# Nanobody variants against a bacterial BrnT family toxin

Target, a bacterial BrnT family toxin: MEFEWDEPRNELNIQKHGVSFLSAARVFDGPVFTVIENRKDYGEIRYISIGKVEVTELYVVYAVRNRRLRIISARRANRNERRKYREIFP

Starting nanobody (VHH), numbered sequentially along the chain: EVQLVESGGGLVQAGGSLGLSCSASGLTLEGKDSGWYRQAPGKQREFVARIFLEGITFYADTVKGRFTISRDNAKNTVYLQMNSLKPEDTAVYYCSSLETIDTEYWGQGTLVTVSS

Structure prediction before any mutation:
Amino acid sequence: MEFEWDEPRNELNIQKHGVSFLSAARVFDGPVFTVIENRKDYGEIRYISIGKVEVTELYVVYAVRNRRLRIISARRANRNERRKYREIFP
Amino acid sequence: EVQLVESGGGLVQAGGSLGLSCSASGLTLEGKDSGWYRQAPGKQREFVARIFLEGITFYADTVKGRFTISRDNAKNTVYLQMNSLKPEDTAVYYCSSLETIDTEYWGQGTLVTVSS
Repeated sequence: MEFEWDEPRNELNIQKHGVSFLSAARVFDGPVFTVIENRKDYGEIRYISIGKVEVTELYVVYAVRNRRLRIISARRANRNERRKYREIFP
Repeated sequence: EVQLVESGGGLVQAGGSLGLSCSASGLTLEGKDSGWYRQAPGKQREFVARIFLEGITFYADTVKGRFTISRDNAKNTVYLQMNSLKPEDTAVYYCSSLETIDTEYWGQGTLVTVSS
């Protein structure tokens, strides 16, 4: 699985959320669940995957382009999102 | 009204193969995260496999290399191909599809019995 991102956006995400896009990409080394992001019209479909890196659940926003995942933002999952992850992958 | 309907369950000898189908109505499966779970008598429901996009699939360690999840978007159907079946694969198999974080649909289940 190949990933890409805008490096200035990665730097901003680290500053804002304490999460690098490299770290976020690692959630795809294990099981994730995914939904479509319905909050905004971006002109392309955006996805939200919830997955785990070590002991931390991450919320990763991305688009799929030419068989690559373009990471747009990432943050730690909130309580509801962590509960859902444990439901789907008990 | 959303419905997920599993089919293809039955009795099969250990070492055999069985294909399950999950057909959806009222919900388009393309682009959605869908999966299979199973529940054996007296046990908790167990994750089996999930599919999101073509090529983005996840499997429980207990079924890796033996089971394959796939989707046919034209038929609006998710499949589970089960090979090299073992008696411990005996369970009711459930299909699910996730529309939003808070909205997940489930089928009624199909029984798979693997005899030794």

All structures and binding effects described here were computed, not measured.

## 1. D33P and F58Y

Following D33P and F58Y, the target was predicted to be bound far more weakly than by the starting design, which remained the baseline. In CDR1, D33 had packed against target F33 and hydrogen-bonded to the backbone of target T34. In CDR2, F58 had covered the target's G30–V32 loop. The variant could not be placed reliably, and neither mutation could be singled out.

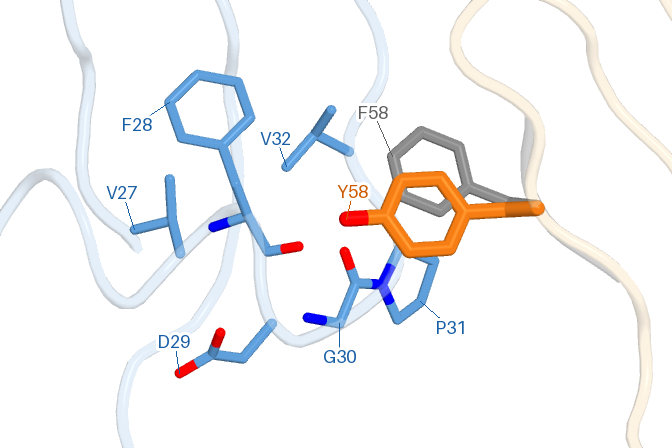
F58Y near target G30, P31 and V32, with the variant laid onto the earlier pose (old side chain gray, new orange, target blue). Here and below, any dashes link polar atoms that lie close in one sampled model; the text follows the consensus of the predictions, so the two can differ.

## 2. G55P and T57I

With G55P and T57I in CDR2, predicted binding went up. P55 packed against target M1, where glycine had made no steady contact, while position 57 had no stable contact before or after. Proline adds nonpolar surface and may have stiffened the loop, although its contribution was not isolated. Both mutations entered the baseline.

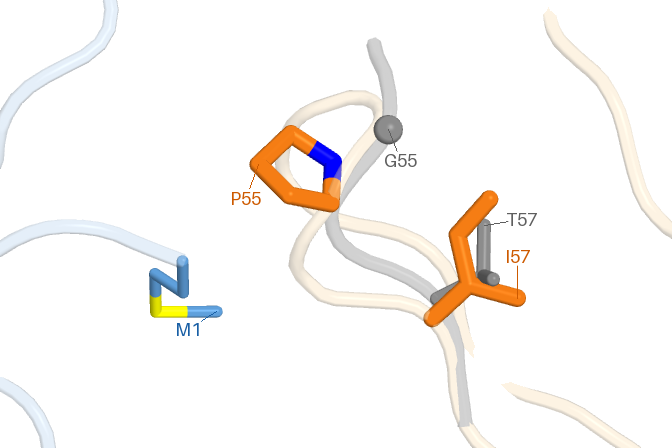
G55P and T57I, shown with target M1.

## 3. D33N

The binder bearing D33N was predicted to stick far less well than the baseline, and was dropped. Aspartate had engaged target F33 and T34, whereas asparagine yielded no dependable model of the complex. The two are nearly the same size, suggesting that the carboxylate itself mattered beside this target strand.

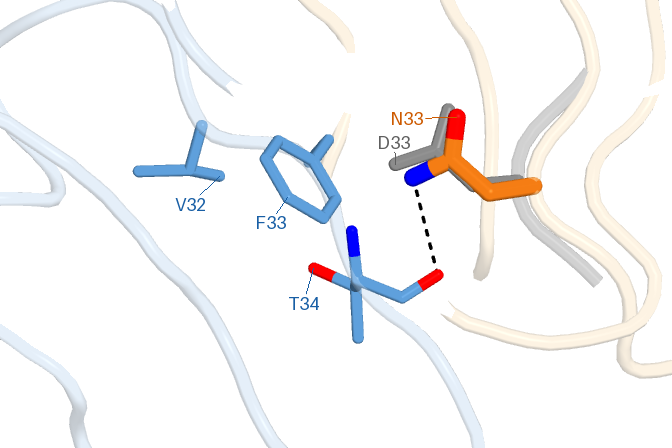
D33N beside target V32, F33 and T34.

## 4. G31L and D102E

The modelled interaction benefited from G31L and D102E. In CDR1, L31 packed against target I36, which glycine had only grazed. In CDR3, E102 gave up aspartate's hydrogen bond to target N80 and kept only marginal contact. The new hydrophobic pairing was the likelier source of the gain, but was not tested alone. Both mutations were carried forward.

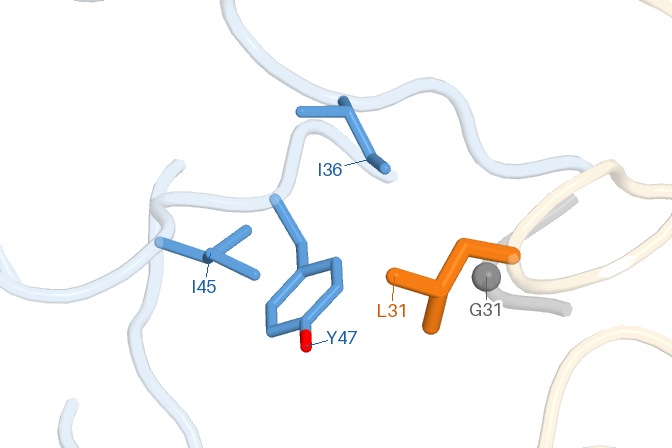
G31L near target I36, I45 and Y47.

## 5. L31P and D33S

The CDR1 mutant carrying L31P and D33S was classed as strongly affinity-reducing in the prediction, and was discarded. L31 had rested on target I36 and D33 on target F33 and T34, but the variant had no credible binding position. Losing the aspartate may have sufficed, and proline may also have distorted the loop.

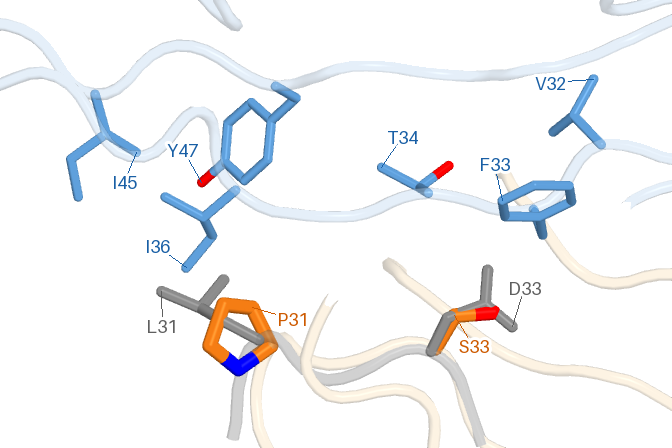
L31P and D33S near target F33, T34 and I36.

## 6. L31E and L98M

After L31E and L98M, the target was expected to be bound less well, so the baseline stood. E31 still lay against target I36, but brought a charge to a hydrophobic partner. In CDR3, M98 kept leucine's contacts with target F33 and V35 and added I88. Binder I101 gained target F33 and lost E81, and binder I56 gained target Y62. The charge at position 31 or methionine's flexibility could have outweighed the added packing.

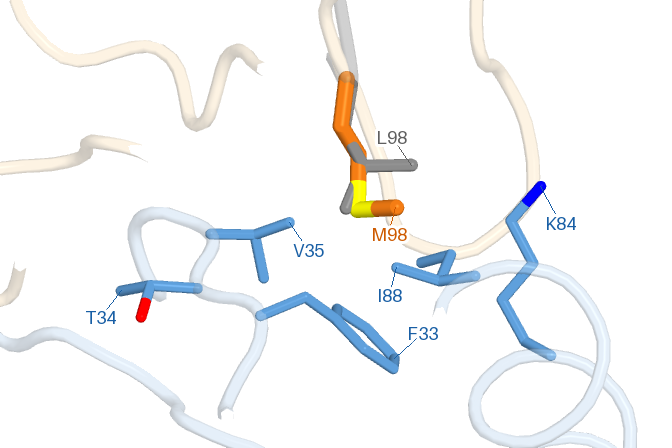
L98M among target F33, V35 and I88.

## 7. L53D and F58L

Predicted binding went down with L53D and F58L in CDR2, and neither was kept. D53 lost leucine's packing on target Y47. L58 retained target P31 and reached F89, but no longer covered G30 or V32. Binder E104 also stopped packing on target K84. Both mutations removed nonpolar surface, a plausible cause of the decline.

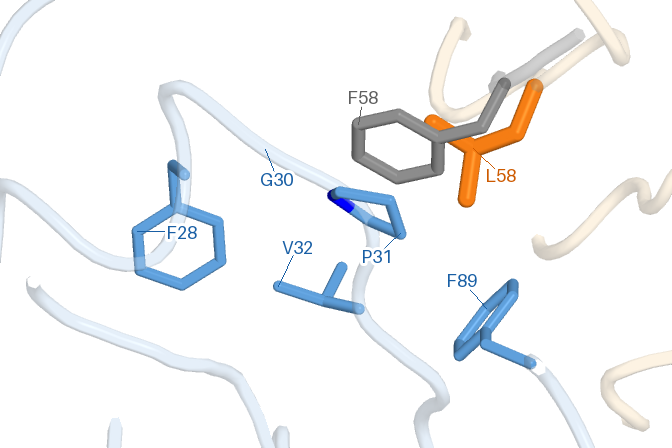
F58L near target G30, P31, V32 and F89.

## 8. F52M

The binder with F52M in CDR2 was predicted to hold the target about as well as the baseline. Methionine packed on target T34 and Y47, as phenylalanine had, suggesting that nonpolar bulk served here without an aromatic ring. The baseline kept F52.

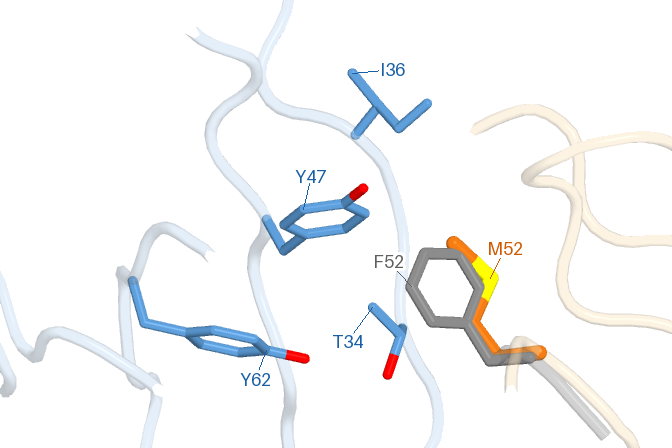
F52M against target T34 and Y47.

## 9. D33S and R50Y

The computed interaction suffered greatly with D33S and R50Y, which were rejected. S33 kept the hydrogen bond to the target T34 backbone but lost packing on F33. In CDR2, R50 had lain against target I88 and F89. Y50 left I88, packed on V32, F33 and F89, and hydrogen-bonded to the V32 and T34 backbone.

Binder L31 and I56 gained target Y47 and F28, respectively, while binder L98 lost target V35. The new contacts apparently could not compensate for replacing the two charged residues.

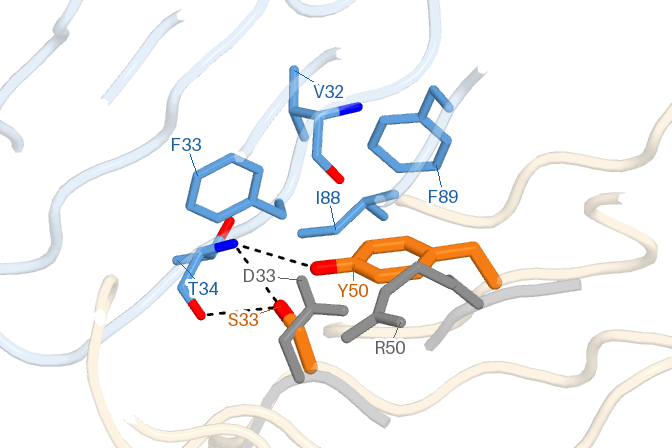
R50Y and D33S near target V32, F33, T34, I88 and F89.

## 10. D33S and R50F

The D33S and R50F mutant was classed as sharply lowering predicted affinity, and the baseline was retained. S33 hydrogen-bonded to and packed on target T34 but left F33, while F50 kept target I88 and lost F89. Framework Y37 lost its hydrogen bond to the target I88 backbone, and binder L98 lost target V35. Binder L31, I56 and I101 gained target Y47, Y62 and F33, respectively. Again, preserving the bond to T34 did not rescue the paired mutations.

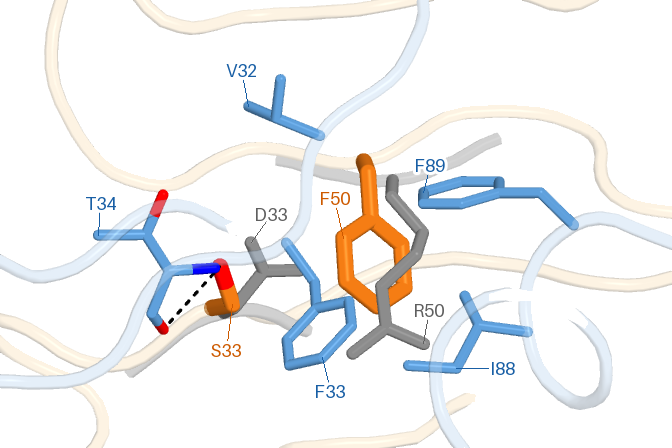
D33S and R50F near target F33, T34, I88 and F89.

## 11. I56L and E104R

Following I56L and E104R, the target was predicted to be held much less tightly, and the pair was set aside. In CDR2, L56 packed on target M1 and F28, which isoleucine had only brushed. In CDR3, R104 lost glutamate's salt bridge to target K84 and lay against I88 instead. Binder I101 also lost target E81 and K84. Placing a positive charge near the lysine was the probable cause.

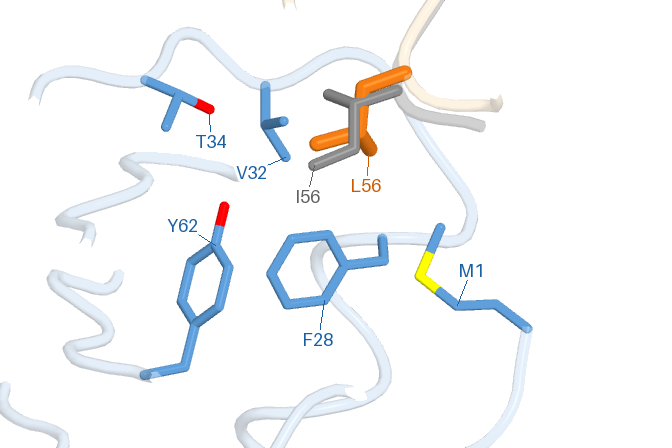
I56L near target M1, F28 and V32.

## 12. I101W

Predicted binding stayed about level with I101W in CDR3, so the baseline kept isoleucine. I101 had packed on target V35, E81 and K84. Tryptophan exchanged K84 for target F33, I48, I50 and Y59. Binder I56 and F58 gained target Y62 and F28, respectively, while binder E104 lost its packing on target K84. The wider hydrophobic contact may have been offset by the losses at the lysine.

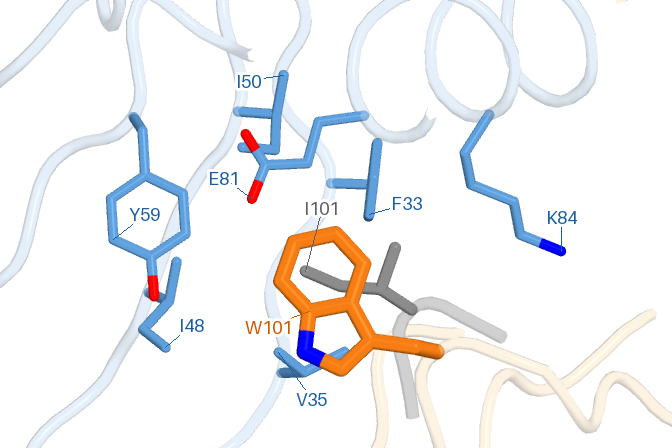
W101 from I101W among target F33, V35, I48, I50, Y59 and E81.

## 13. D33L

The binder carrying D33L was expected to stick far more weakly than the baseline, and was not retained. Leucine's side chain cannot reproduce aspartate's hydrogen bond to the target T34 backbone, and no reliable complex emerged. Nonpolar surface near target F33 appeared to be no substitute for the carboxylate.

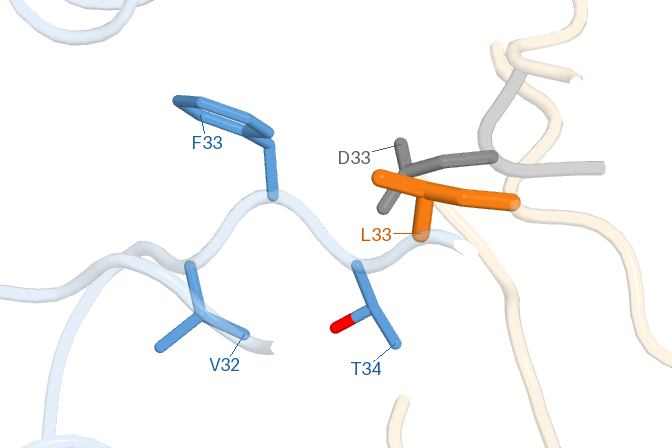
D33L next to target V32, F33 and T34.

## 14. I56L

The predicted interaction benefited from I56L alone, and this variant became the baseline. Isoleucine had only skimmed target M1, F28, V32, T34 and Y62, whereas leucine packed on F28 and V32. Branching farther from the backbone probably let it reach this hydrophobic patch. The result also pointed to E104R as the source of the loss in variant 11.

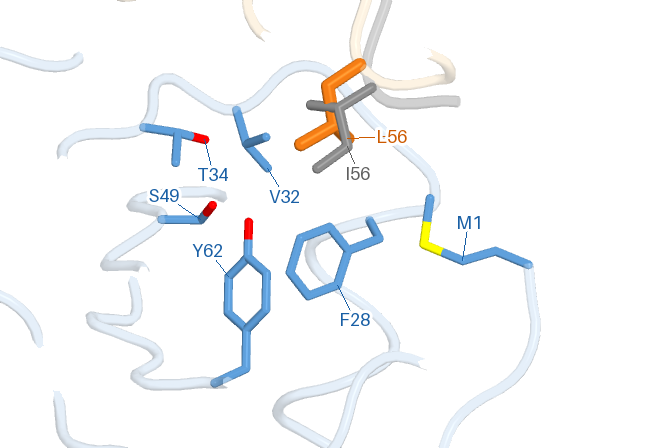
I56L beside target F28 and V32.

## 15. F58W and I101W

The mutant combining F58W and I101W was classed as affinity-reducing by the modelling, and was not adopted. W58 kept the target's G30–V32 loop, added F28 and a hydrogen bond to the V32 backbone, and lost F89. W101 again traded target K84 for I48, I50 and Y59.

Binder L53 gained target Y47, but binder F47, L56 and E104 lost packing on target P90, V32 and K84, respectively. Since I101W had been neutral on the previous baseline, crowding by W58 was the likelier explanation.

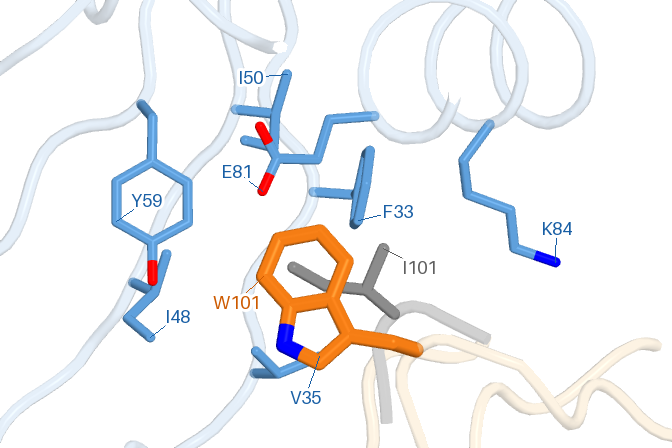
I101W near target F33, V35, I48, I50, Y59 and K84.

## 16. D33I and F52W

With D33I and F52W, the target was predicted to be bound much more poorly, leaving the baseline unchanged. D33 had engaged target F33 and T34, and F52 had packed on target T34 and Y47, but the variant's placement was too uncertain to assign contacts. Removing the aspartate could account for the result, so tryptophan's effect remained unknown.

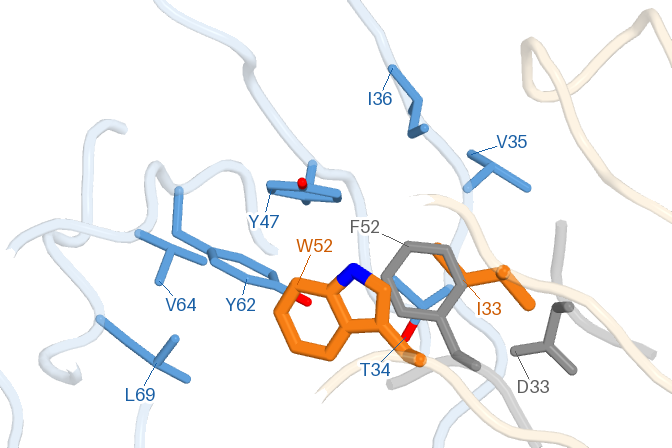
F52W and D33I near target T34, V35, I36 and Y47.

## 17. L31I and F52Y

Expected binding fell with L31I and F52Y, and both were dropped. I31 still packed on target I36, and Y52 on target T34 and Y47. Binder L98 gained target I88, while binder F58 lost target F89. These small shifts did not clearly explain the decline.

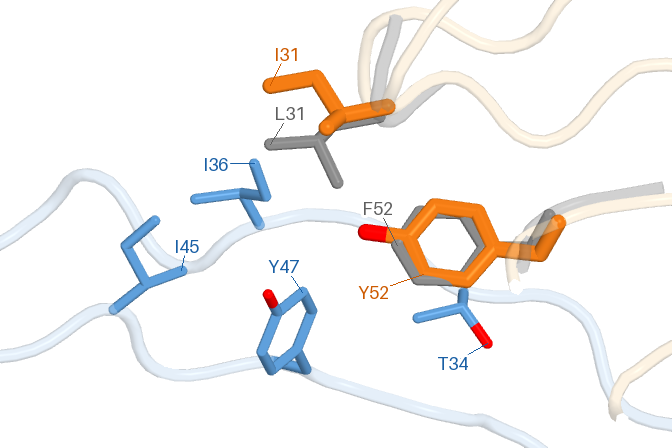
F52Y and L31I near target T34, I36 and Y47.

## 18. R50L

The binder bearing R50L was predicted to stick far less well than the baseline, which kept arginine. L50 retained target F89 but exchanged I88 for F33. Binder Y37 lost its hydrogen bond to the target I88 backbone, binder F47 lost target P90, and binder L56 lost target V32, although binder D33 gained packing on target T34. This single mutation isolated the importance of R50, whose length and charge may have helped seat the target's C-terminal end.

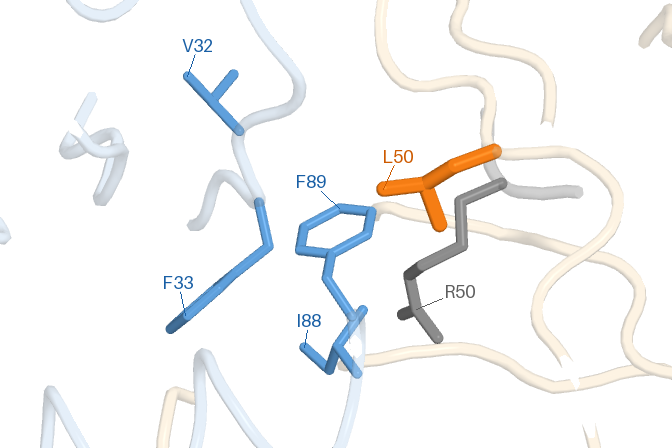
R50L near target F33, I88 and F89.

## 19. F52Q and F58W

The modelled interaction suffered with F52Q and F58W, and the baseline stood. Q52 replaced packing on target T34 and Y47 with packing on V32 and hydrogen bonds to T34 and the V32 backbone. W58 kept target G30 and P31 but lost V32 and F89. Binder L56 moved from target V32 to M1, binder L53 gained target Y47, and binder F47 lost target P90. The polar contacts seemingly did not repay the disturbed hydrophobic packing, though neither mutation was isolated.

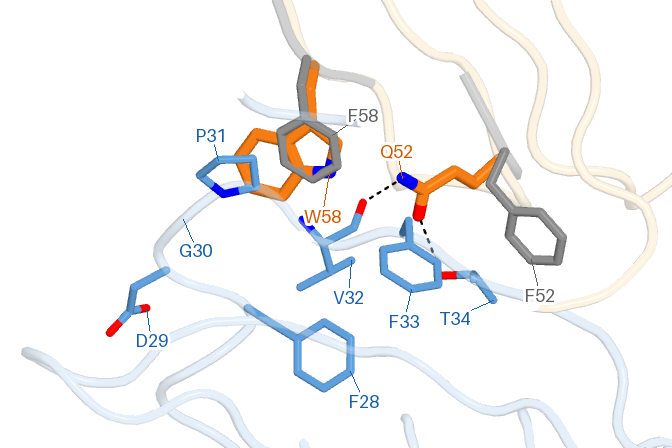
F58W and F52Q near target G30, P31, V32 and T34.

## Final design and target preferences

The best design was variant 14, which carried G31L, G55P, I56L, T57I and D102E. It was predicted to bind far better than the starting nanobody, with a confidently modelled interface.

Final sequence: EVQLVESGGGLVQAGGSLGLSCSASGLTLELKDSGWYRQAPGKQREFVARIFLEPLIFYADTVKGRFTISRDNAKNTVYLQMNSLKPEDTAVYYCSSLETIETEYWGQGTLVTVSS

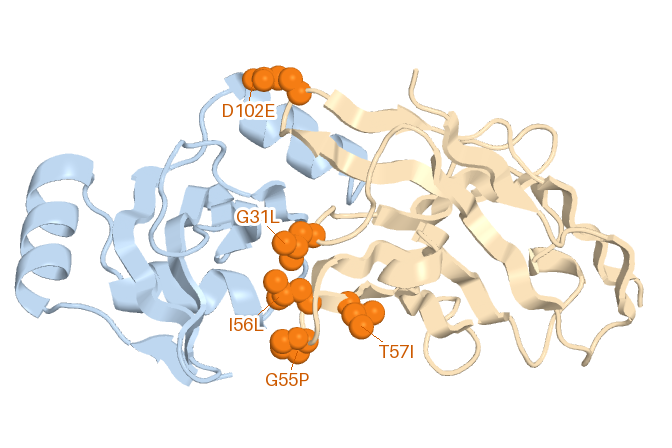
The final complex, with the target pale blue, the binder pale orange and side chains differing from the start as orange spheres.

The predictions favored keeping three charged binder residues: D33 at the target's F33–T34 strand, R50 against target I88 and F89, and E104 paired with target K84. Every variant altering one of them lost heavily in predicted binding, although the evidence for E104 was indirect. Framework Y37 and F47, which were never varied, also held the target's I88–P90 end.

Around these anchors, the predictions favored well-fitted nonpolar side chains: binder L31 on target I36, F52 or methionine on target T34 and Y47, P55 on target M1, L56 on target F28 and V32, and F58 across the target's G30–V32 loop. In CDR3, L98 and I101 covered target F33 and V35, and position 101 tolerated tryptophan. Only I56L was shown to improve predicted binding by itself.

The predictions argued against replacing the charged anchors and, less conclusively because the mutations came in pairs, against charge at binder positions 31 and 53, polar groups at 52, and smaller or larger residues at 58. Extra contacts were a poor guide when they displaced existing ones.